The target is a DUF6054 family protein from Carnobacterium.

Target sequence: MAHFTKTITADYNEILNMLDTTIRNFGVSVKLVAENAVTVEKVEVTTRVYEKLFLRSSSYASISLTVIGNQEEVIISAIGAAGGEGLLNISWGAEKNFVTRLEKALIDQGF

Starting nanobody, numbered sequentially along the chain: QVQLQESGGGLVQAGGSLRLSCAASGNIDSIKRMGWYRQAPGKEREFVAAIYGNGNTNYADSVKGRFTISRDNAKNTVYLQMNSLKPEDTAVYYCASDAREYWGQGTQVTVSS

Co-folded model of the target and the binder:
Amino acid sequence: MAHFTKTITADYNEILNMLDTTIRNFGVSVKLVAENAVTVEKVEVTTRVYEKLFLRSSSYASISLTVIGNQEEVIISAIGAAGGEGLLNISWGAEKNFVTRLEKALIDQGF
Amino acid sequence: QVQLQESGGGLVQAGGSLRLSCAASGNIDSIKRMGWYRQAPGKEREFVAAIYGNGNTNYADSVKGRFTISRDNAKNTVYLQMNSLKPEDTAVYYCASDAREYWGQGTQVTVSS
């Protein structure tokens, strides 16, 4: 299972919007499939799950994104998972690639 | 040290347009991201738009489709083109760099109905 956590000094809403745009740009088959948001004290927490379908292998990868923060500091937690047709989740690293692409995109944008 | 100077604010009728500028000077080689934020009286400062090191742009939902951020690297200037302005867009607009370590002084935008 692939994952990363990153803490940045940034605005929570900016980061939420940036991550959504970044992930959707990974391909036309990427879609947001679940979302939940809560506030605890004055800290906002949003969880989003995106899926990408790989038609050639009939498999998919997902990324569970949790964004925690306020106007000053944001924690990004991304966890990848993969699946395919049938009962076993054998993806040959599709979820690692999904998470690694996101991490690289953050670096390339200056985060 | 980086200095940021906003300009282009003013009074405009609803439905009108303004273009804001943010000129950067000083040790600007380290600046990778630039963004616009705004603050209306009695409200918290909120994100408006950003342009990133690779050229990607980002917009708050409330301004998407109406505002466009762009950068002129030769002039070290970031622009915010604001179209179809609404009274709700009335605020002081600030530009900020990277981890929002450097901020401009702000420029007032007032949209009358």
């Amino acid at each position: 299972m692939a994952h990363f956590t990153k803490t940045i000094t940034a605005d929570y809403n900016e980061i939420l919007n940036m991550l959504d745009t970044t992930i959707r740009n990974f391909g036309v088959s990427v879609k947001l499939v679940a979302e939940n948001a809560v506030t605890v004290e004055k800290v906002e927490v949003t969880t989003r799950v995106y899926e990408k379908l790989f038609l050639r292998s009939s498999s998919y990868a997902s990324i569970s994104l949790t964004v925690i923060g306020n106007q000053e500091e944001v924690i990004i937690s991304a966890i990848g998972a993969a699946g395919g047709e049938g009962l076993l989740n054998i993806s040959w690293g599709a979820e690692k690639n999904f998470v690694t692409r996101l991490e690289k995109a953050l670096i390339d944008q200056g985060f | 040290q980086v200095q940021l100077q906003e300009s282009g604010g003013g009074l405009v009728q609803a439905g009108g347009s303004l273009r804001l500028s943010c000129a950067a000077s000083g040790n600007i080689d380290s600046i990778k991201r630039m963004g616009w934020y705004r603050q209306a009286p009695g409200k918290e400062r909120e994100f408006v738009a950003a342009i990133y090191g690779n050229g990607n742009t980002n917009y708050a939902d409330s301004v998407k489709g109406r505002f466009t951020i762009s950068r002129d690297n030769a002039k070290n200037t970031v622009y915010l083109q604001m179209n179809s302005l609404k009274p709700e867009d009335t605020a002081v607009y600030y530009c900020a760099s990277d981890a929002r370590e450097y901020w401009g002084q702000g420029t007032q935008v007032t949209v009358s109905s």

Nothing here was measured, and every structure and outcome is a computational prediction.

## Round 1: R33L

The starting nanobody is the first reference, the design a variant has to beat. R33L replaces its Arg33, a CDR1 residue that rests against target Phe111. The substitution is computed to be strongly unfavorable, and no reliable binding pose emerges. Leucine could offer hydrophobic contact too, so arginine's reach or polar tip probably matters.

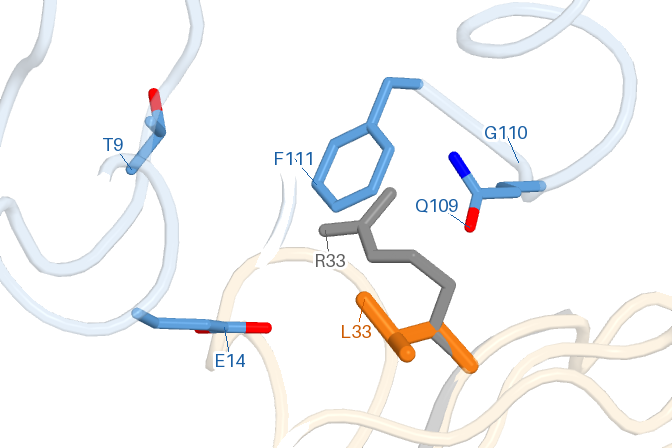
R33L laid onto the reference pose near target Gly110 and Phe111, with the old side chain gray, the new one orange and target residues blue. Here and below, any dashes link polar atoms that lie close in one sampled model; the text follows the consensus of the predictions, so the two can differ.

## Round 2: D98R

D98R reverses the charge of CDR3's Asp98, which has no steady contact with the target. The computed effect is neutral, so the reference stays. Arg98 only grazes target Gly110, and binder Ala99 now meets target Phe111. Meanwhile, binder Glu44 and Tyr59 lose their hydrogen bonds to target Gln71 and Asn17, respectively, perhaps cancelling any gain.

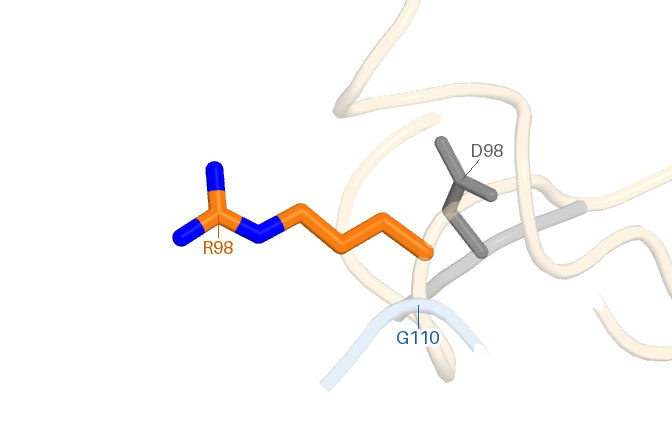
D98R beside target Gly110.

## Round 3: Y52F, G53L, N58E

These substitutions all fall in CDR2. Binder Tyr52 hydrogen-bonds to target Glu14 and lies against Met18, Gln109 and Phe111. Binder Gly53 pairs backbone to backbone with target Gln109, while binder Asn58 bonds to the Glu14 backbone and touches target Asn17.

The combination is computed to be very unfavorable, leaving no trustworthy pose. Losing the hydroxyl or adding an acid near Glu14 could hurt, but the effects cannot be separated here.

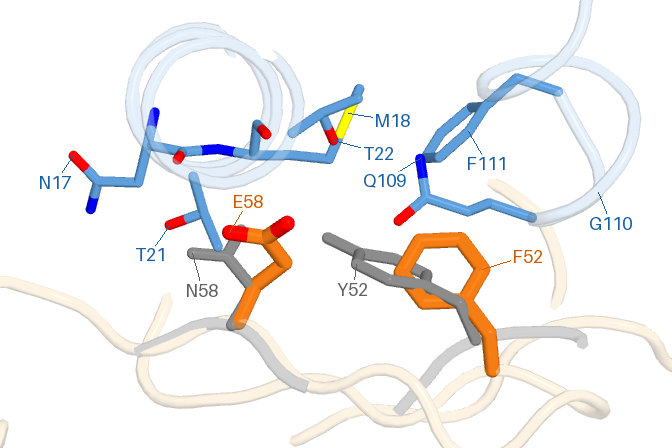
Y52F and N58E overlaid on the reference pose, with target Asn17, Met18, Gln109 and Phe111.

## Round 4: D29S, G53R, D98R

The binder's Asp29 in CDR1 and Asp98 in CDR3 have no steady target contacts, and its Gly53 makes the backbone bond to target Gln109. Together, the substitutions are computed to be favorable, and this variant becomes the reference.

Arg53 keeps that bond, adds one to the backbone of target Ile107 and leans on target Gly110, which binder Lys32 stops touching. Arg98 lies against target Ala10 and bonds to the backbone of target Gln71, while Ser29 stays unengaged. The long arginines plausibly reach backbone groups their predecessors could not, although D98R alone was neutral and no single substitution can take the credit.

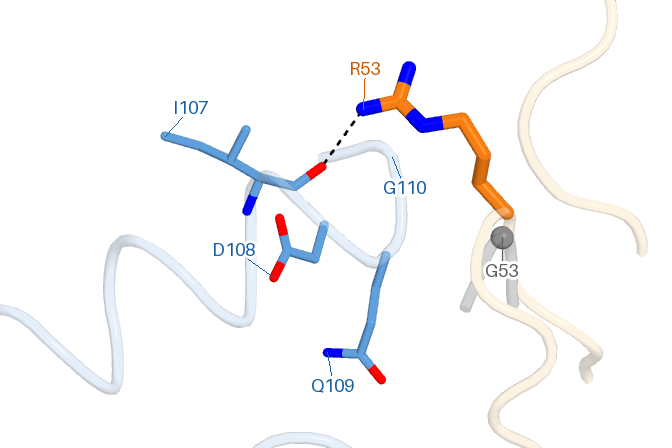
G53R with target Ile107, Asp108, Gln109 and Gly110.

## Round 5: R100I

CDR3's Arg100 touched target Ala10 and Gln71 in the starting design but has no steady contact in the reference. Replacing it with isoleucine is computed to be favorable, and R100I is carried forward. Ile100 does not engage the target either. Framework Glu44 gains contact with target Gln71, but the contacts do not clearly explain the improvement.

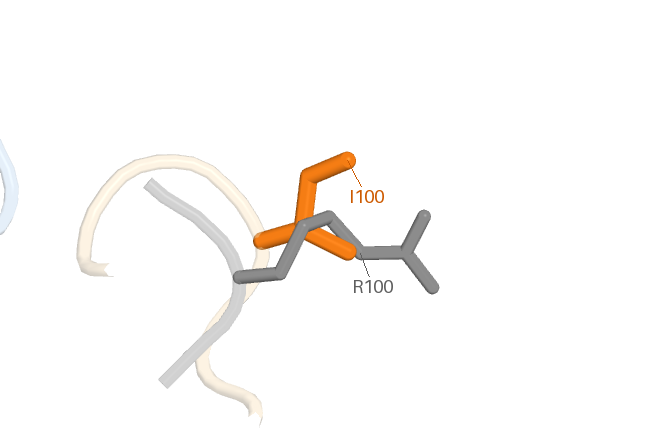
R100I, with no target residue close enough to draw.

## Round 6: Y52L

Y52L removes the binder ring that sits against target Met18, Gln109 and Phe111, along with the hydroxyl that bonds to Glu14. The computed result is sharply unfavorable, and the nanobody can no longer be placed with confidence. Hydrophobic character alone seems insufficient here.

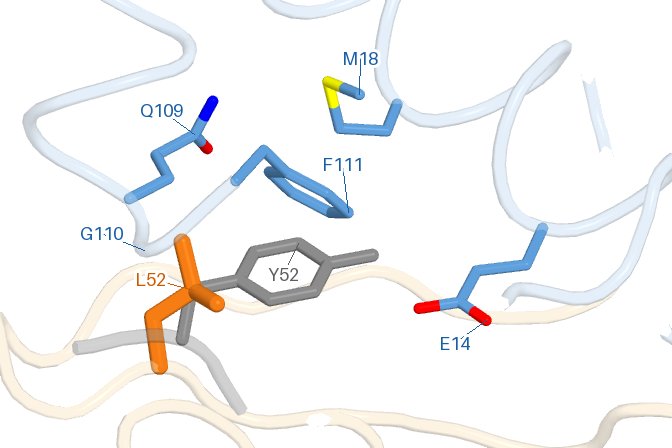
Y52L on the reference pose, among target Glu14, Met18, Gln109 and Phe111.

## Round 7: R33L, N58V, R98K

In the reference, binder Arg33 bonds to the target backbone at Thr9 and Gly110 and contacts Gly110 and Phe111. Binder Asn58 bonds to the backbone of target Glu14 and touches Asn17 and Met18. Binder Arg98 has its Ala10 and Gln71 contacts plus a salt bridge to target Glu72.

This set is computed to be strongly unfavorable, with no dependable pose. R33L was already damaging alone and may be explanation enough, so little can be concluded about the others.

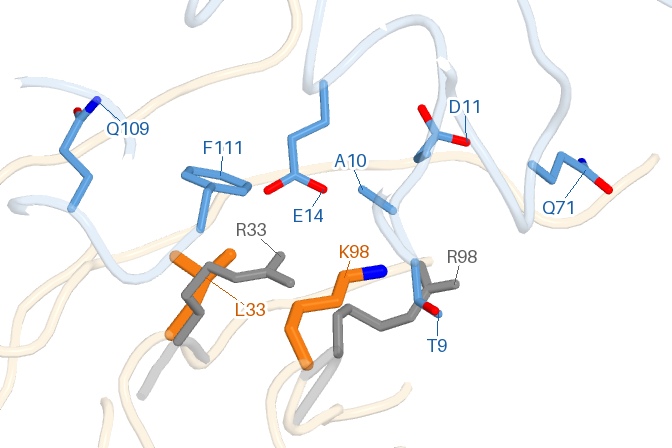
R98K and R33L overlaid on the reference pose, near target Thr9, Ala10, Gln71 and Phe111.

## Round 8: R53Y

Binder Arg53 bonds to the target backbone at Ile107 and Gln109 and rests on Gly110. R53Y is computed to make essentially no difference, so arginine stays. Tyr53 gives up Ile107 and Gly110 but keeps the backbone pairing with Gln109 and lies against that residue. The position may be tolerant because this pairing needs no particular side chain.

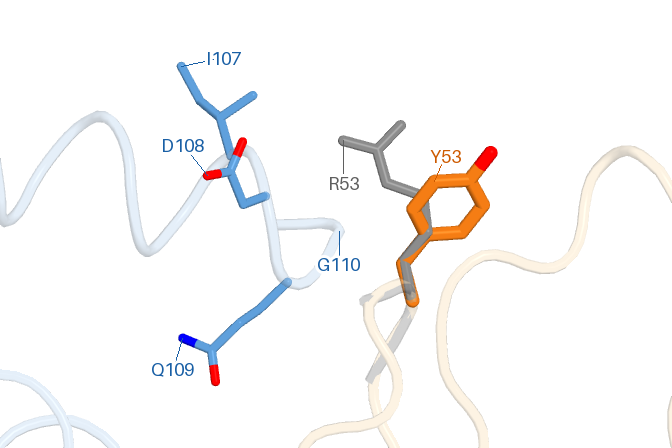
R53Y alongside target Ile107, Gln109 and Gly110.

## Round 9: Y52F

Y52F deletes only the hydroxyl of binder Tyr52, which bonds to target Glu14, and retains the ring that meets Met18, Gln109 and Phe111. It is computed to be highly unfavorable. No convincing complex remains, which suggests that the hydrogen bond to the Glu14 carboxylate is central to the interface.

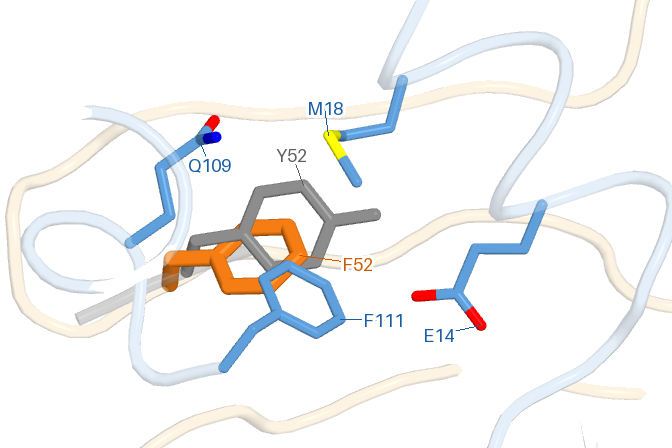
Y52F laid onto the reference pose, with target Glu14, Met18, Gln109 and Phe111.

## Round 10: R33K, N54L, Y59I

Binder Arg33 engages target Thr9, Gly110 and Phe111. In CDR2, Asn54 touches target Asp108 and Gln109, and the backbone of Tyr59 bonds to target Asn17. Changing them together is computed to be very unfavorable, and the pose becomes uncertain. Lysine keeps the charge but may not reproduce arginine's hydrogen bonds, though the CDR2 substitutions could also contribute.

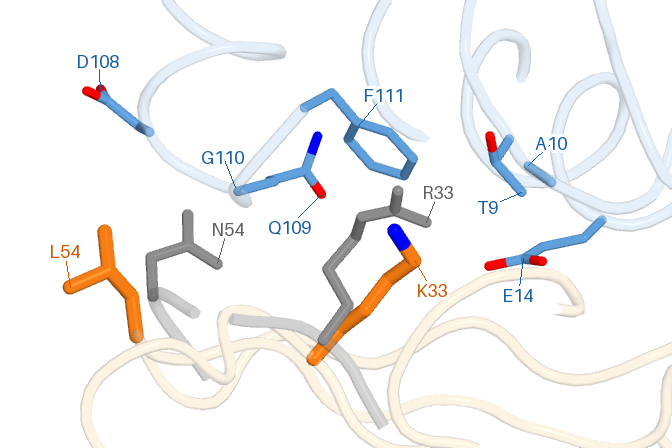
R33K and N54L on the reference pose, near target Thr9, Asp108, Gln109, Gly110 and Phe111.

## Round 11: Y52W

Y52W puts a larger aromatic where binder Tyr52 meets target Glu14, Met18, Gln109 and Phe111. The outcome is computed to be strongly unfavorable, without a credible pose. Tryptophan can donate a hydrogen bond, but its donor sits elsewhere and its bulk may not fit, so it probably cannot serve Glu14 as tyrosine does.

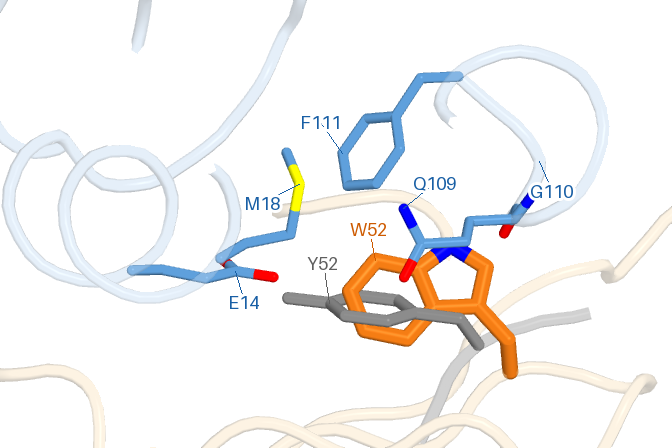
Y52W superimposed on the reference pose, among target Glu14, Met18 and Phe111.

## Round 12: R98T

Binder Arg98 touches target Ala10, bonds to the Gln71 backbone and pairs with the charge of Glu72. Threonine in its place is computed to be heavily unfavorable, and no reliable arrangement is found. A short, neutral side chain presumably cannot span these partners. Arg98 brought no benefit in round 2, yet the reference now appears to depend on it.

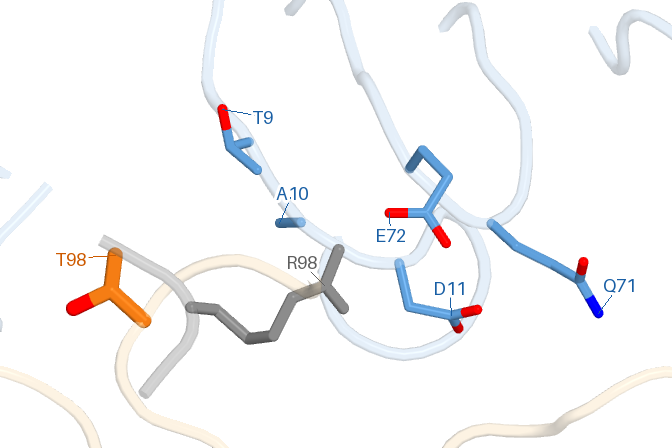
R98T on the reference pose, with target Ala10, Gln71 and Glu72.

## Round 13: A99S

A99S adds a hydroxyl to CDR3's Ala99, which has no steady target contact. The substitution is computed to be favorable and joins the reference.

Ser99 makes no steady contact either, but binder Arg98 now also touches target Thr9 and bonds to the Glu72 backbone, and framework Arg45 bonds to the backbone of target Gln71. Binder Arg33 loses its bond to Thr9, and binder Glu44 its contact with Gln71. The benefit is probably indirect, perhaps a small shift in the loop.

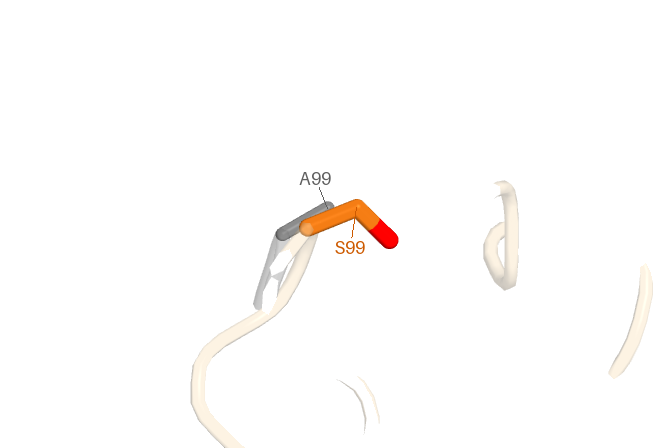
A99S, with no target residue near enough to show.

## Round 14: Y52F, R98V, E101P

Binder Tyr52 bonds to target Glu14, and binder Arg98 spans target Thr9, Ala10, Gln71 and Glu72. CDR3's Glu101 touches Thr9 and sits near the like charge of Glu72. The computed effect of these substitutions is strongly unfavorable, with no well-defined pose. Y52F alone was damaging, as was replacing Arg98 with threonine, so any relief from removing the Glu101 charge could be masked.

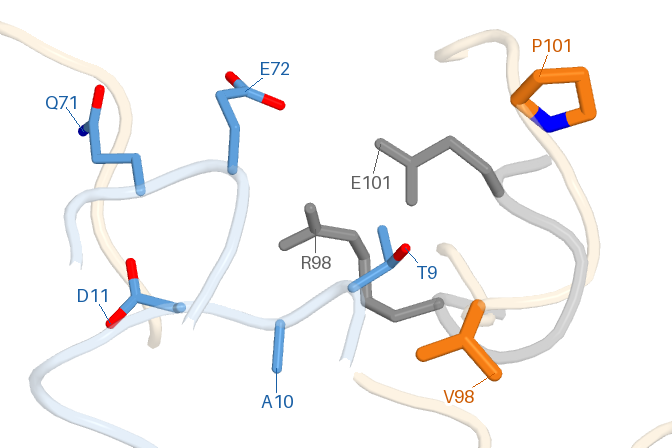
R98V and E101P overlaid on the reference pose, beside target Thr9, Ala10, Gln71 and Glu72.

## Round 15: Y52F, N54Y, R98K

Binder Tyr52 and Arg98 have the contacts just described. Binder Asn54 pairs backbone to backbone with target Asp108 and touches both Asp108 and Gln109. This variant is computed to be very unfavorable and cannot be confidently positioned. The missing Tyr52 hydroxyl could account for that, leaving the individual effects of N54Y and R98K unknown.

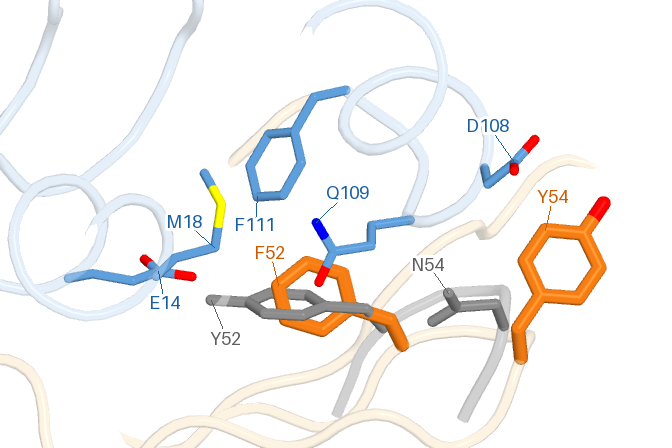
Y52F and N54Y on the reference pose, with target Glu14, Met18, Asp108 and Gln109.

## Round 16: Y52Q, N56K, N58H

In CDR2, Tyr52 bonds to target Glu14, Asn56 to target Gln109, and Asn58 to the Glu14 backbone. Substituting all of them is computed to be sharply unfavorable, and no dependable pose results. Glutamine can form hydrogen bonds but lacks tyrosine's reach and ring, a plausible cause, although either asparagine may matter too.

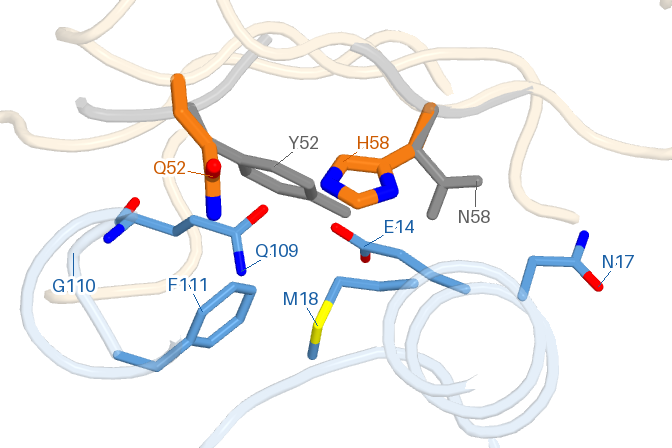
Y52Q and N58H laid onto the reference pose, near target Glu14, Asn17, Met18 and Gln109.

## Round 17: Y59I

Binder Tyr59 bonds to target Asn17 through its own backbone. Y59I is computed to be about neutral and is not kept. Ile59 preserves the bond, and binder Asn58 gains one to Asn17. The tyrosine side chain seems dispensable, which points toward R33K or N54L as the trouble in round 10.

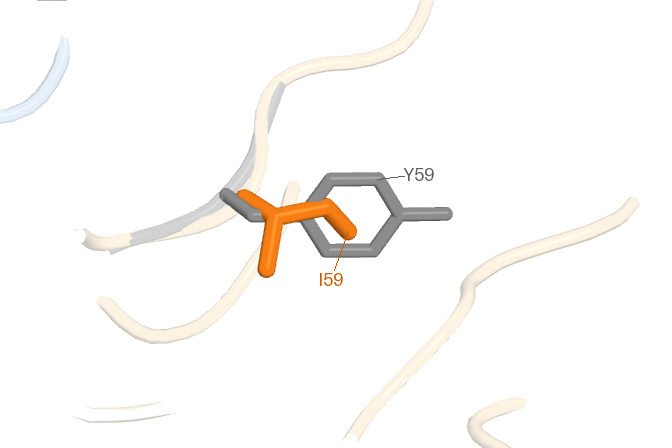
Y59I, with no target residue close enough to appear.

## What the predictions favor

The best design is the reference from round 13, carrying D29S, G53R, D98R, A99S and R100I. It is computed to be far more favorable than the start, with a confidently predicted interface.

Final sequence: QVQLQESGGGLVQAGGSLRLSCAASGNISSIKRMGWYRQAPGKEREFVAAIYRNGNTNYADSVKGRFTISRDNAKNTVYLQMNSLKPEDTAVYYCASRSIEYWGQGTQVTVSS

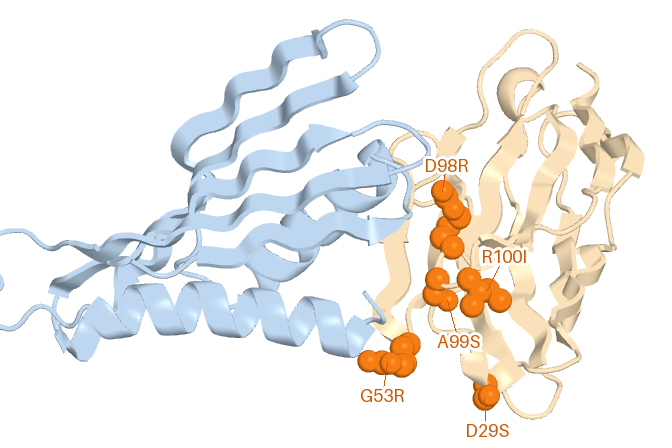
The final complex, with the target pale blue, the binder pale orange and side chains that differ from the start as orange spheres.

Above all, the predictions favor tyrosine at binder position 52, with its hydroxyl on target Glu14 and its ring against Met18, Gln109 and Phe111. They also favor arginine at position 33, against target Gly110 and Phe111, and at position 98, where length and positive charge appear to suit target Thr9, Ala10, Gln71 and Glu72.

The binder's asparagines at 54, 56 and 58 add hydrogen bonds, though none was changed alone. Framework Tyr37 and Phe47 contact target Glu14, and framework Arg45 forms a salt bridge with target Glu72, but these were never varied. There is more freedom at binder positions 53 and 59, which bond through their backbones: arginine or tyrosine serves at 53, and tyrosine or isoleucine at 59. Binder Ser99 and Ile100 are favored without steady contacts of their own.

The substitutions to avoid, on these predictions, are phenylalanine, leucine or tryptophan at 52, leucine at 33, and a short neutral residue such as threonine at 98 once arginine is engaged there.